# Side-chain swaps in a minibinder against an OmpA-like domain

The binder covered a mostly polar surface of loops and neighbouring helices on an OmpA-like domain-containing protein from Gammaproteobacteria. All structures were computed, and each effect on binding was judged from a predicted interface rather than measured.

Target sequence: MGSRDSGKHARNAALGCGAIGASVGAYMDTQENELRKQLMGTGIQVKREGDNIRLIMPSKITFDTAQSNLQASFIKVLNSIVLVLNHYPDTALNIVGHTDSIGSDESNITLSYQRANAVAQYLMGQKVSATRITAQGAGEKFPIASNDSDAGRSLNRRVELSISPLPVL

Starting binder, 75 residues: MKFLKELKKFLESKGVKMLSDNKVEVNGKTYKIPNLDPNDIDEDGFMDMLMKIIPVSKMTEEDKKKAKEIFKKYR

Computed backbone of the complex, before any changes:
């Protein structure tokens, strides 16, 4: 099963603390565990999907209402994320903003991108390499809950940070 | 009834025309809105909806306070 690990199989940097033979999966396991520890009680959901980690950041705790400026209280949470991202630098970071279905498609795409970009700019300002980061606005296209209820709309208003192992030769 | 009447008056003062229970018109364009039952939406959801459909230039801090007062009156 693990024999298909690409060029990192022979030199797995994720185990720089002396362990040998670790896989991309083990590198992501350690990162996932640290993120869950750092983000406990913050309202951010941490999901593991194969070798990928996805952080779901609700807009209610991340941004001021209907805006893209980061809440001052959320900065502490982002700093905890930055510490993990800088400790585990061999990952690509894809930031996608999402909205509920209220308003117009055009304004929702703009808002979702502005929100994703605000997170991306903060990470880069905290010395996360720009080459790791992409930021996108998905608008209302990919709901995770019903847009017919207030609770569902609140869940749809979010930014997702996907953390993926970098491709190797 | 009383909440929707007062909300409709506020929205019309901001150039938002209610077309139906789930649609408004702003500057000739139609926008989706949620069911506006104050028991089914919290203040954050209410304000998020308003700030998405009312042009930012027409939503001063005083207007935000007034909208919150309308919402709280019927909770």
């Amino acid at each position: 099963m693990g024999s298909r690990d690409s060029g990192k199989h022979a030199r797995n940097a994720a185990l720089g603390c002396g362990a040998i033979g670790a896989s991309v999966g083990a590198y992501m396991d350690t990162q996932e565990n640290e993120l869950r520890k750092q983000l406990m009680g913050t309202g951010i959901q941490v999901k593991r999907e194969g070798d990928n980690i996805r952080l779901i950041m609700p807009s209610k705790i991340t941004f001021d209402t209907a805006q893209s400026n980061l809440q001052a209280s959320f900065i502490k949470v982002l700093n905890s994320i930055v510490l993990v991202l800088n400790h585990y630098p061999d990952t690509a970071l894809n930031i996608v903003g999402h909205t509920d279905s209220i308003g117009s498609d055009e304004s929702n795409i703009t808002l979702s991108y502005q929100r994703a970009n605000a997170v991306a700019q903060y990470l880069m300002g905290q010395k996360v390499s720009a080459t790791r980061i992409t930021a996108q606005g998905a608008g209302e296209k990919f709901p995770i809950a019903s847009n017919d209820s207030d609770a569902g709309r609140s869940l749809n208003r979010r930014v997702e940070l996907s953390i993926s192992p970098l491709p190797v030769l | 009834m009383k909440f929707l009447k007062e909300l409709k008056k506020f929205l019309e003062s901001k150039g938002v025309k209610m077309l139906s229970d789930n649609k408004v018109e702003v500057n000739g364009k139609t926008y989706k809105i949620p069911n506006l039952d104050p028991n089914d939406i919290d203040e954050d959801g209410f304000m998020d909806m308003l700030m998405k459909i009312i042009p930012v230039s027409k939503m001063t801090e005083e207007d935000k306070k007034k909208a919150k007062e309308i919402f709280k009156k019927y909770r």

At the outset, binder Tyr31, Lys32, Pro34, Met49 and Lys52 gathered around the target loop running from Asp100 to Ser104. Along the binder's second helix, Asp44 and Asp48 paired with target Lys60 and Arg157, respectively, and Met51 rested on target Thr65. Binder loop residues Ile41 and Asp42 met target Asp150. Each mutant was made from the running best, initially this design.

1. In this binder, I41Y+M51H+K52Q+K64T was predicted to reduce binding sharply. Binder Lys52 had formed a salt bridge with target Asp100 and hydrogen bonds to target Asn108 and the Ile102 backbone. Glutamine can donate hydrogen bonds but has no charge, so losing the salt bridge was a plausible cause. The mutant could not be placed reliably on the target, however, and the other swaps may have contributed.

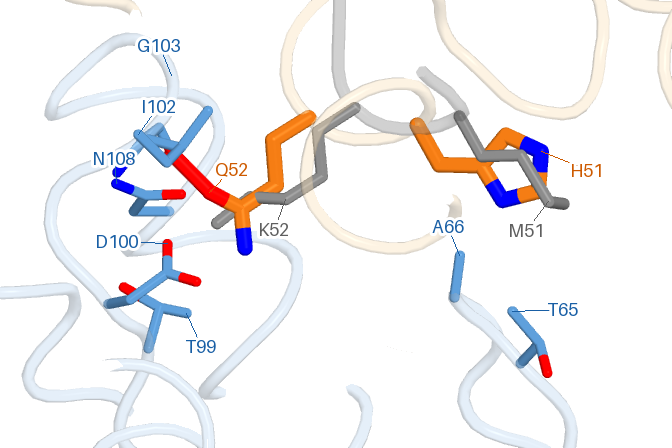
Binder swaps K52Q and M51H near target Thr65, Asp100, Ile102 and Asn108, with old side chains in gray, new ones in orange and target residues in blue. Here and below, any dashes link polar atoms that lie close in one sampled model; the description keeps to bonds found in a majority of the models.

2. The I41D+D48F+K52R+R75Q form of the binder was predicted to grip the target less tightly. No dependable binding geometry emerged, leaving the old contacts as the only clues. Phenylalanine could not keep the salt bridge from binder Asp48 to target Arg157, and I41D put an acid where isoleucine had leaned on target Asp150. Either could have spoiled the charge match. Binder Arg75 had made no lasting contact.

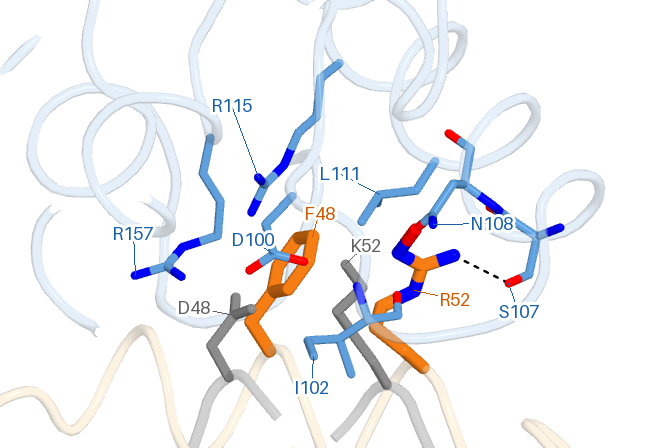
Binder swaps K52R and D48F with target Asp100, Ile102, Asn108 and Arg157.

3. G45R+M47W on the target: a probable large impairment of binding, as modelled. Both positions lay in the binder's second helix, where Gly45 had grazed target Asp150 and Arg157, and Met47 had grazed target Thr65. Such light contacts did not explain the loss, and the mutant's position was uncertain. Bulky side chains may have kept the helix from approaching closely.

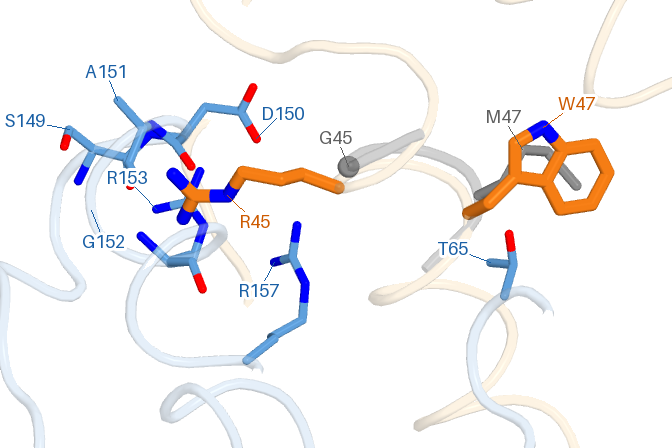
Binder swaps G45R and M47W, laid onto the earlier design's pose, near target Thr65, Asp150 and Arg157.

4. With M49R+K52R, binding was expected to fall far below that of the running best. Binder Met49 and Lys52 had both lain against target Ile102, a hydrophobic side chain in polar surroundings. Replacing methionine with arginine would bring a charge onto that patch, close to another arginine at binder position 52. This was a possible reason for the loss, though no trustworthy complex was available to check it.

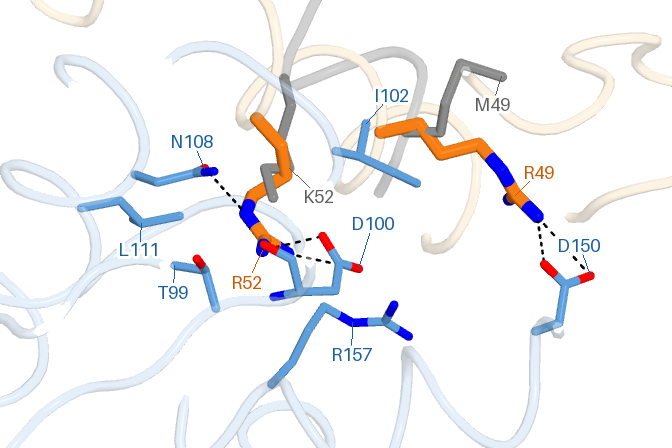
Binder swaps K52R and M49R with target Asp100, Ile102 and Asn108.

5. For predicted binding to the target, K32R+M51F+K52R was beneficial, and this mutant became the running best. Binder Arg52 kept the lysine's links to target Asp100, Ile102 and Asn108 and also reached target Ala66. Binder Phe51 covered target Ala66 as well as Thr65. On the binder's third strand, Arg32 retained the backbone hydrogen bond to target Gly103, although the salt bridge to target Glu140 was absent, and binder Pro34 lost touch with target Arg153. Fuller packing around target Ala66 may have outweighed these losses, but no single swap could be credited.

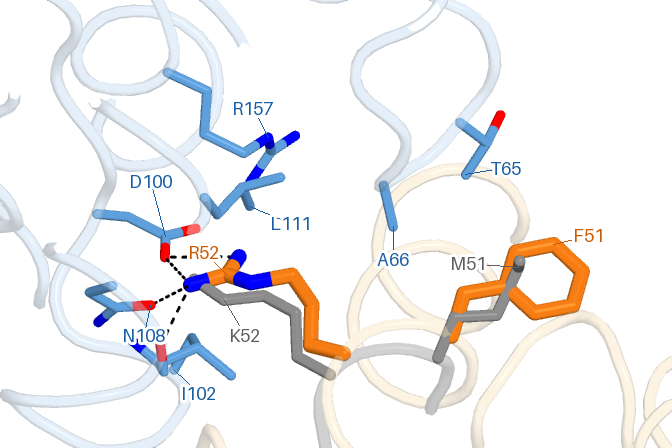
Binder swaps K52R and M51F with target Thr65, Ala66, Asp100, Ile102 and Asn108.

6. In this binder, D42Q+F51H boosted predicted binding, and both swaps were carried forward. Binder Asp42 had hydrogen-bonded to target Asp150 through its backbone while holding a like charge nearby. Neutral Gln42 lay against that aspartate, and binder Asp40 settled onto target Ser149 and Asp150, bonding to the latter's backbone. Binder His51 kept the contact with target Thr65 but gave up Ala66. Relief of repulsion seemed the likelier source of the gain, although the swaps were not tested separately.

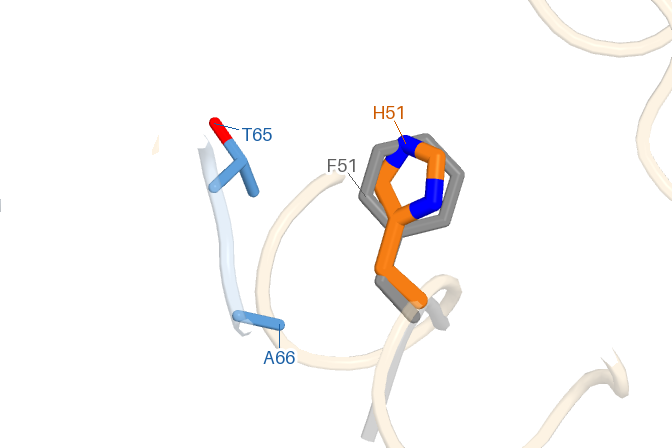
Binder swap F51H beside target Thr65 and Ala66.

7. The I33V+I41P form was predicted to hold the target far less tightly. Binder Ile33 and Ile41, both in loops, had only brushed target Ile102 and Asp150, respectively, so lost contacts offered little explanation, and the mutant had no well-defined placement. Proline restricts the backbone and might have distorted the binder loop between Asp40 and Gln42, which both met target Asp150.

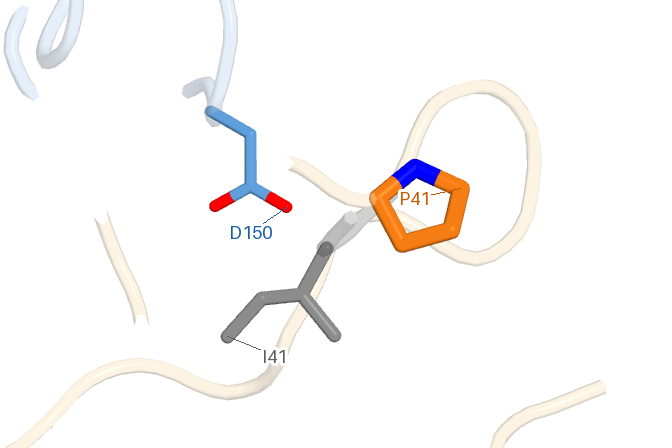
Binder swap I41P beside target Asp150.

8. R32K+P34L on the target: a probable severe impairment of computed binding. In the running best, binder Arg32 now bonded to the backbones of target Ser101 and Gly103 and formed salt bridges with target Asp105 and Glu140. Binder Pro34 sat against target Ile102 and Arg153. The mutant's contacts could not be assigned with confidence. Since lysine had been accommodated at position 32 in the starting binder, suspicion fell more on replacing the compact, rigid proline with leucine.

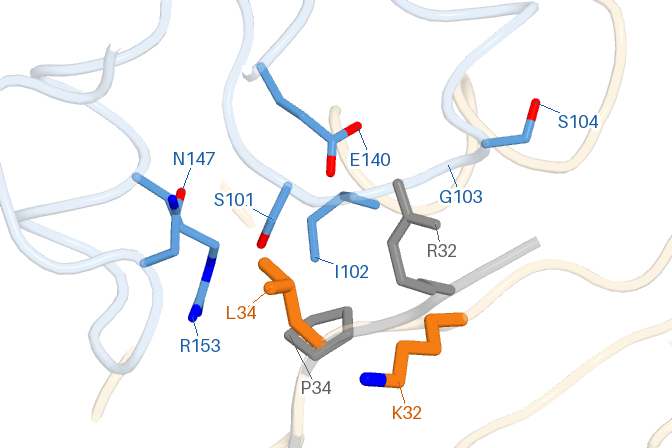
Binder swaps R32K and P34L, laid onto the earlier design's pose, near target Ile102, Gly103, Glu140 and Arg153.

9. Once R32Y+H51V+R52M was introduced, binding was expected to drop steeply relative to the running best. The swaps removed the binder's positive charges facing target Asp105 and Glu140 at position 32 and target Asp100 at position 52. Valine also shortened the side chain that had met target Thr65. The prediction gave no reliable arrangement, consistent with a need for basic partners along this acidic stretch.

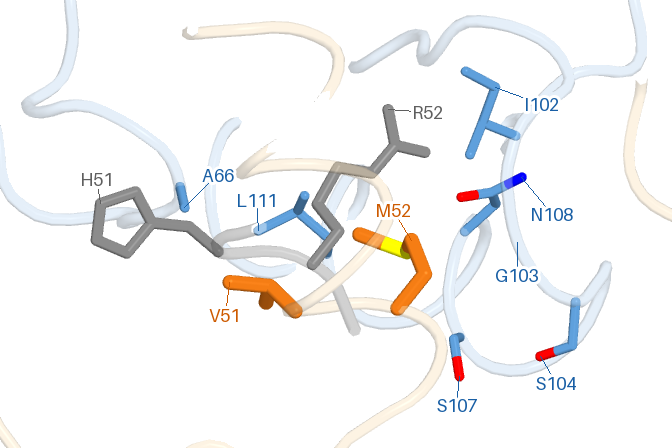
Binder swaps R52M and H51V with target Ala66, Ile102 and Asn108.

10. For modelled binding, R32K+I33V+D48E was essentially inconsequential, and the running best stood. Binder Lys32 kept the backbone bond to target Gly103 and the salt bridges to Asp105 and Glu140, but lost the bond to target Ser101. Binder Val33 made no steady contact. The longer binder Glu48 lost the salt bridge to target Arg157 while gaining contact with target Thr65 and Ala66, including a hydrogen bond to the Ala66 backbone. Elsewhere, binder Arg52 reached target Leu111, and binder Asp40 lost a salt bridge to target Arg153. Gains and losses may have cancelled. Tolerance of R32K and I33V here also pointed toward P34L and I41P as the damaging swaps in mutants 8 and 7.

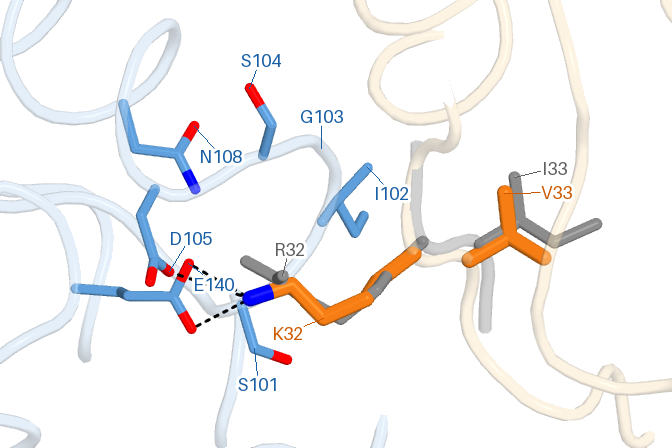
Binder swaps R32K and I33V with target Ser101, Ile102, Gly103, Asp105 and Glu140.

11. In this binder, R32P+R52N greatly reduced predicted binding. Proline has neither a charge nor a backbone amide hydrogen, so it probably suited neither the target's acids nor the strand's pairing with target Gly103. Asparagine, short and neutral, was unlikely to reproduce the reach of binder Arg52 to target Asp100, Ile102 and Asn108. Both explanations rested on the old contacts, as the new complex was poorly defined.

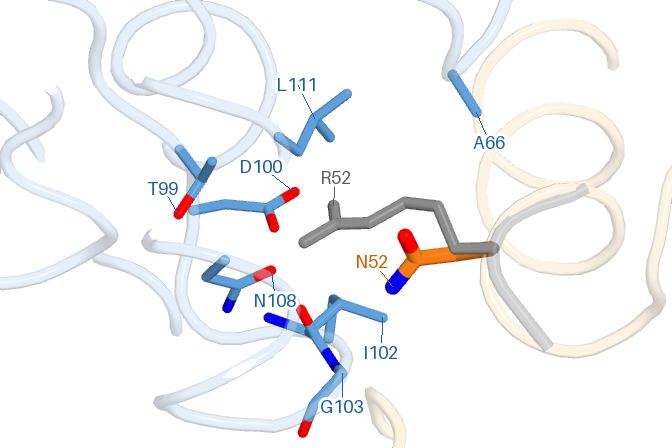
Binder swap R52N, laid onto the earlier design's pose, near target Asp100, Ile102 and Asn108.

12. The R32V+H51E+R52K form was computed to grip the target much less tightly, and it found no convincing position on the surface. Valine could not replace the salt bridges from binder Arg32 to target Asp105 and Glu140, and glutamate introduced a charge where binder His51 had rested on target Thr65. Lysine at binder position 52 had engaged target Asp100 in the starting design, making it the least obvious suspect.

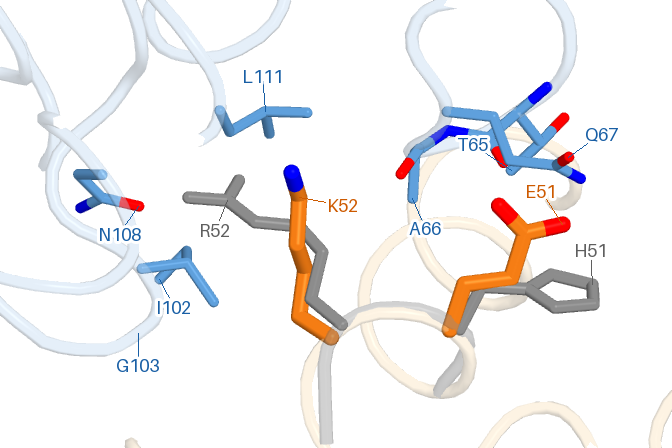
Binder swaps R52K and H51E, laid onto the earlier design's pose, near target Thr65, Ala66, Ile102 and Asn108.

13. Y31K+I33T+H51F+K68L on the target: a probable improvement in predicted binding, and the new running best. The restored binder Phe51 spanned target Thr65 and Ala66, and binder Asp48 gained a hydrogen bond to the Ala66 backbone. Binder Lys31 stayed against target Gly103 but lost the tyrosine's contact with Ser104, while binder Thr33 and Leu68 had no persistent contacts. A closer fit at target Ala66 could explain the gain, though no swap was isolated. That reading would also suggest that mutant 6 had benefited mainly from D42Q.

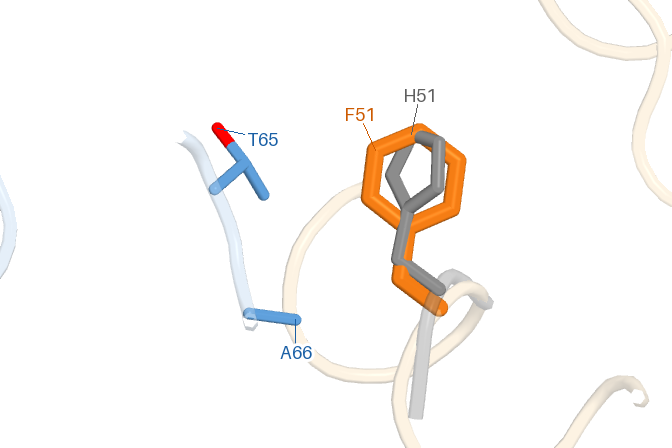
Binder swap H51F beside target Thr65 and Ala66.

14. With Q42Y+D44Y, binding was expected to decrease greatly relative to the running best. Binder Tyr42 preserved the glutamine's contacts with target Asp150. Binder Tyr44 lay against target Lys60 and Thr65 but could not keep the aspartate's salt bridge to Lys60. Binder Asp40 also lost its contact with target Ser149 and its bond to the Asp150 backbone, and binder Arg32 parted from target Ser104. Aromatic packing apparently did not repay these losses, even with a like charge removed from near target Asp150.

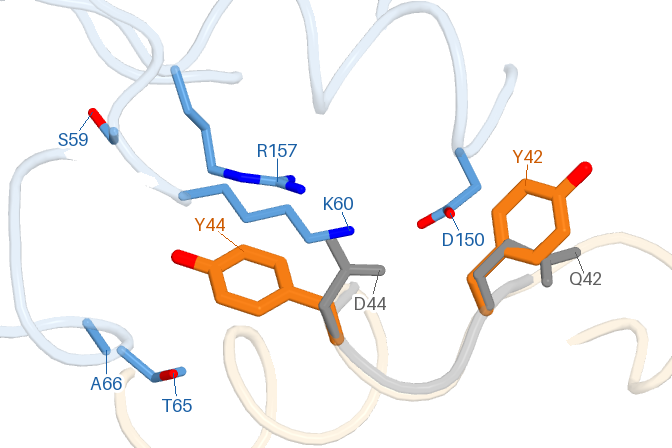
Binder swaps D44Y and Q42Y with target Lys60, Thr65 and Asp150.

15. For predicted binding, R32F+F51L was very harmful. Phenylalanine at binder position 32 offered no charge to target Asp105 and Glu140 and no side-chain donor to the Ser101 backbone. Leucine at binder position 51 may have covered target Thr65 and Ala66 less fully than the flat ring had. Without a credible model of the complex, the two effects could not be told apart.

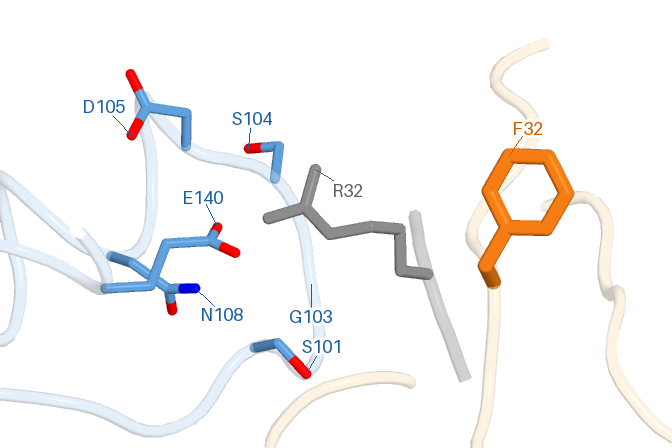
Binder swap R32F with target Ser101, Gly103, Asp105 and Glu140.

16. In this binder, R32K+D44T was predicted to weaken binding severely. Binder Lys32 held on to target Gly103, Asp105 and Glu140, though not Ser101 or Ser104. Binder Thr44 lost the packing and salt bridge with target Lys60 and only skimmed target Thr65. Because R32K had been tolerated in mutant 10, and mutant 14 had also broken the salt bridge to target Lys60, losing binder Asp44 was the likelier cause.

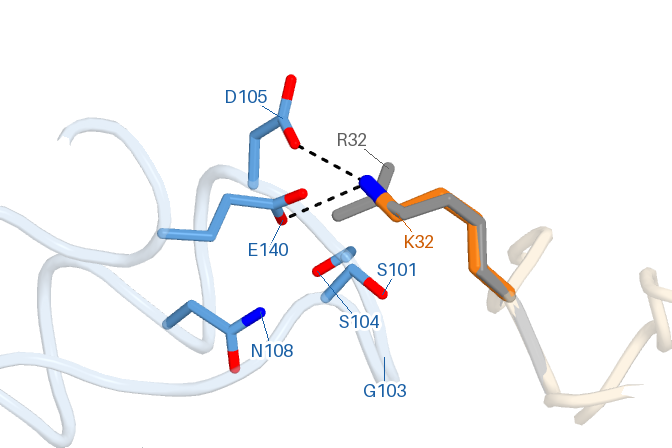
Binder swap R32K with target Ser101, Ser104, Asp105 and Glu140.

17. The R32G+P34L+D48E+R52H form was expected to grip the target far more loosely, and its placement was unresolved. Glycine removed the binder side chain serving target Asp105 and Glu140, and leucine replaced the proline beside target Ile102. Histidine, shorter and mostly neutral, was probably a poor substitute for binder Arg52 opposite target Asp100. D48E had been tolerated in mutant 10 and seemed less likely to be responsible.

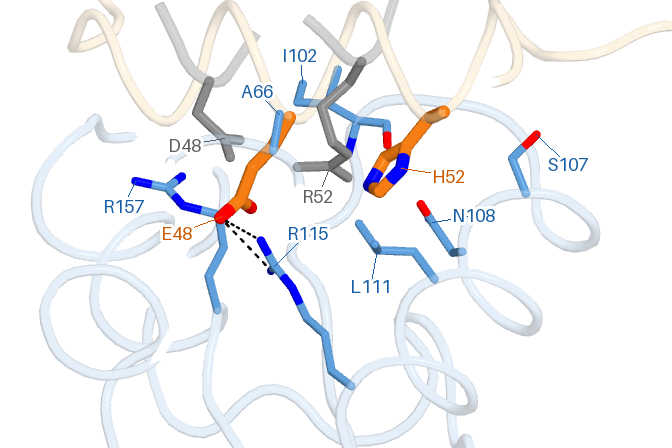
Binder swaps R52H and D48E with target Ala66, Ile102, Asn108 and Arg157.

The best design overall was mutant 13, which carried Y31K+K32R+I33T+D42Q+M51F+K52R+K68L relative to the start. Its predicted binding was far better than the starting binder's, and its interface was modelled with confidence.

Final binder: MKFLKELKKFLESKGVKMLSDNKVEVNGKTKRTPNLDPNDIQEDGFMDMLFRIIPVSKMTEEDKKKALEIFKKYR

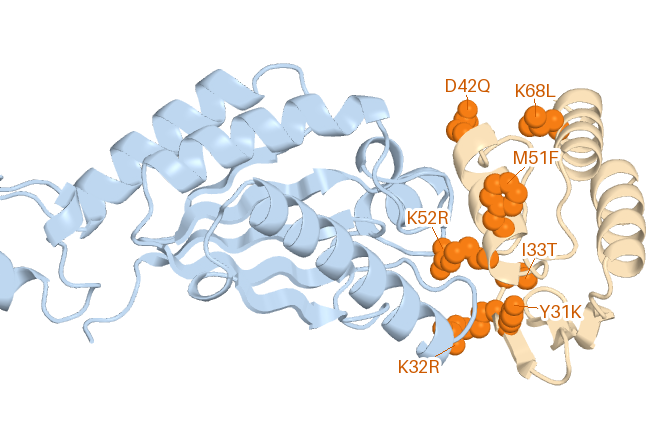
The whole final complex, with the target in pale blue, the binder in pale orange and side chains that differ from the start as orange spheres.

The predictions favored long, basic side chains at binder positions 32 and 52. Arg32 paired with target Asp105 and Glu140 while its backbone bonded to target Gly103, and Arg52 engaged target Asp100, Ile102 and Asn108. Lysine could make many of the same contacts, but every mutant with a neutral residue at either position fared far worse, always alongside other swaps. Acids were favored opposite the target's bases: aspartate at binder position 44 for target Lys60, and aspartate or possibly glutamate at 48 near target Arg157.

For packing, the predictions favored keeping binder Pro34 and Met49 against target Ile102, a ring such as Phe51 over target Thr65 and Ala66, and neutral Gln42 beside target Asp150, where binder Asp40 also made contact. Although swaps were only tested in groups, the results argued against breaking the charge pairs, putting proline at binder position 41, adding bulk at 45 and 47, or placing a charge at 49.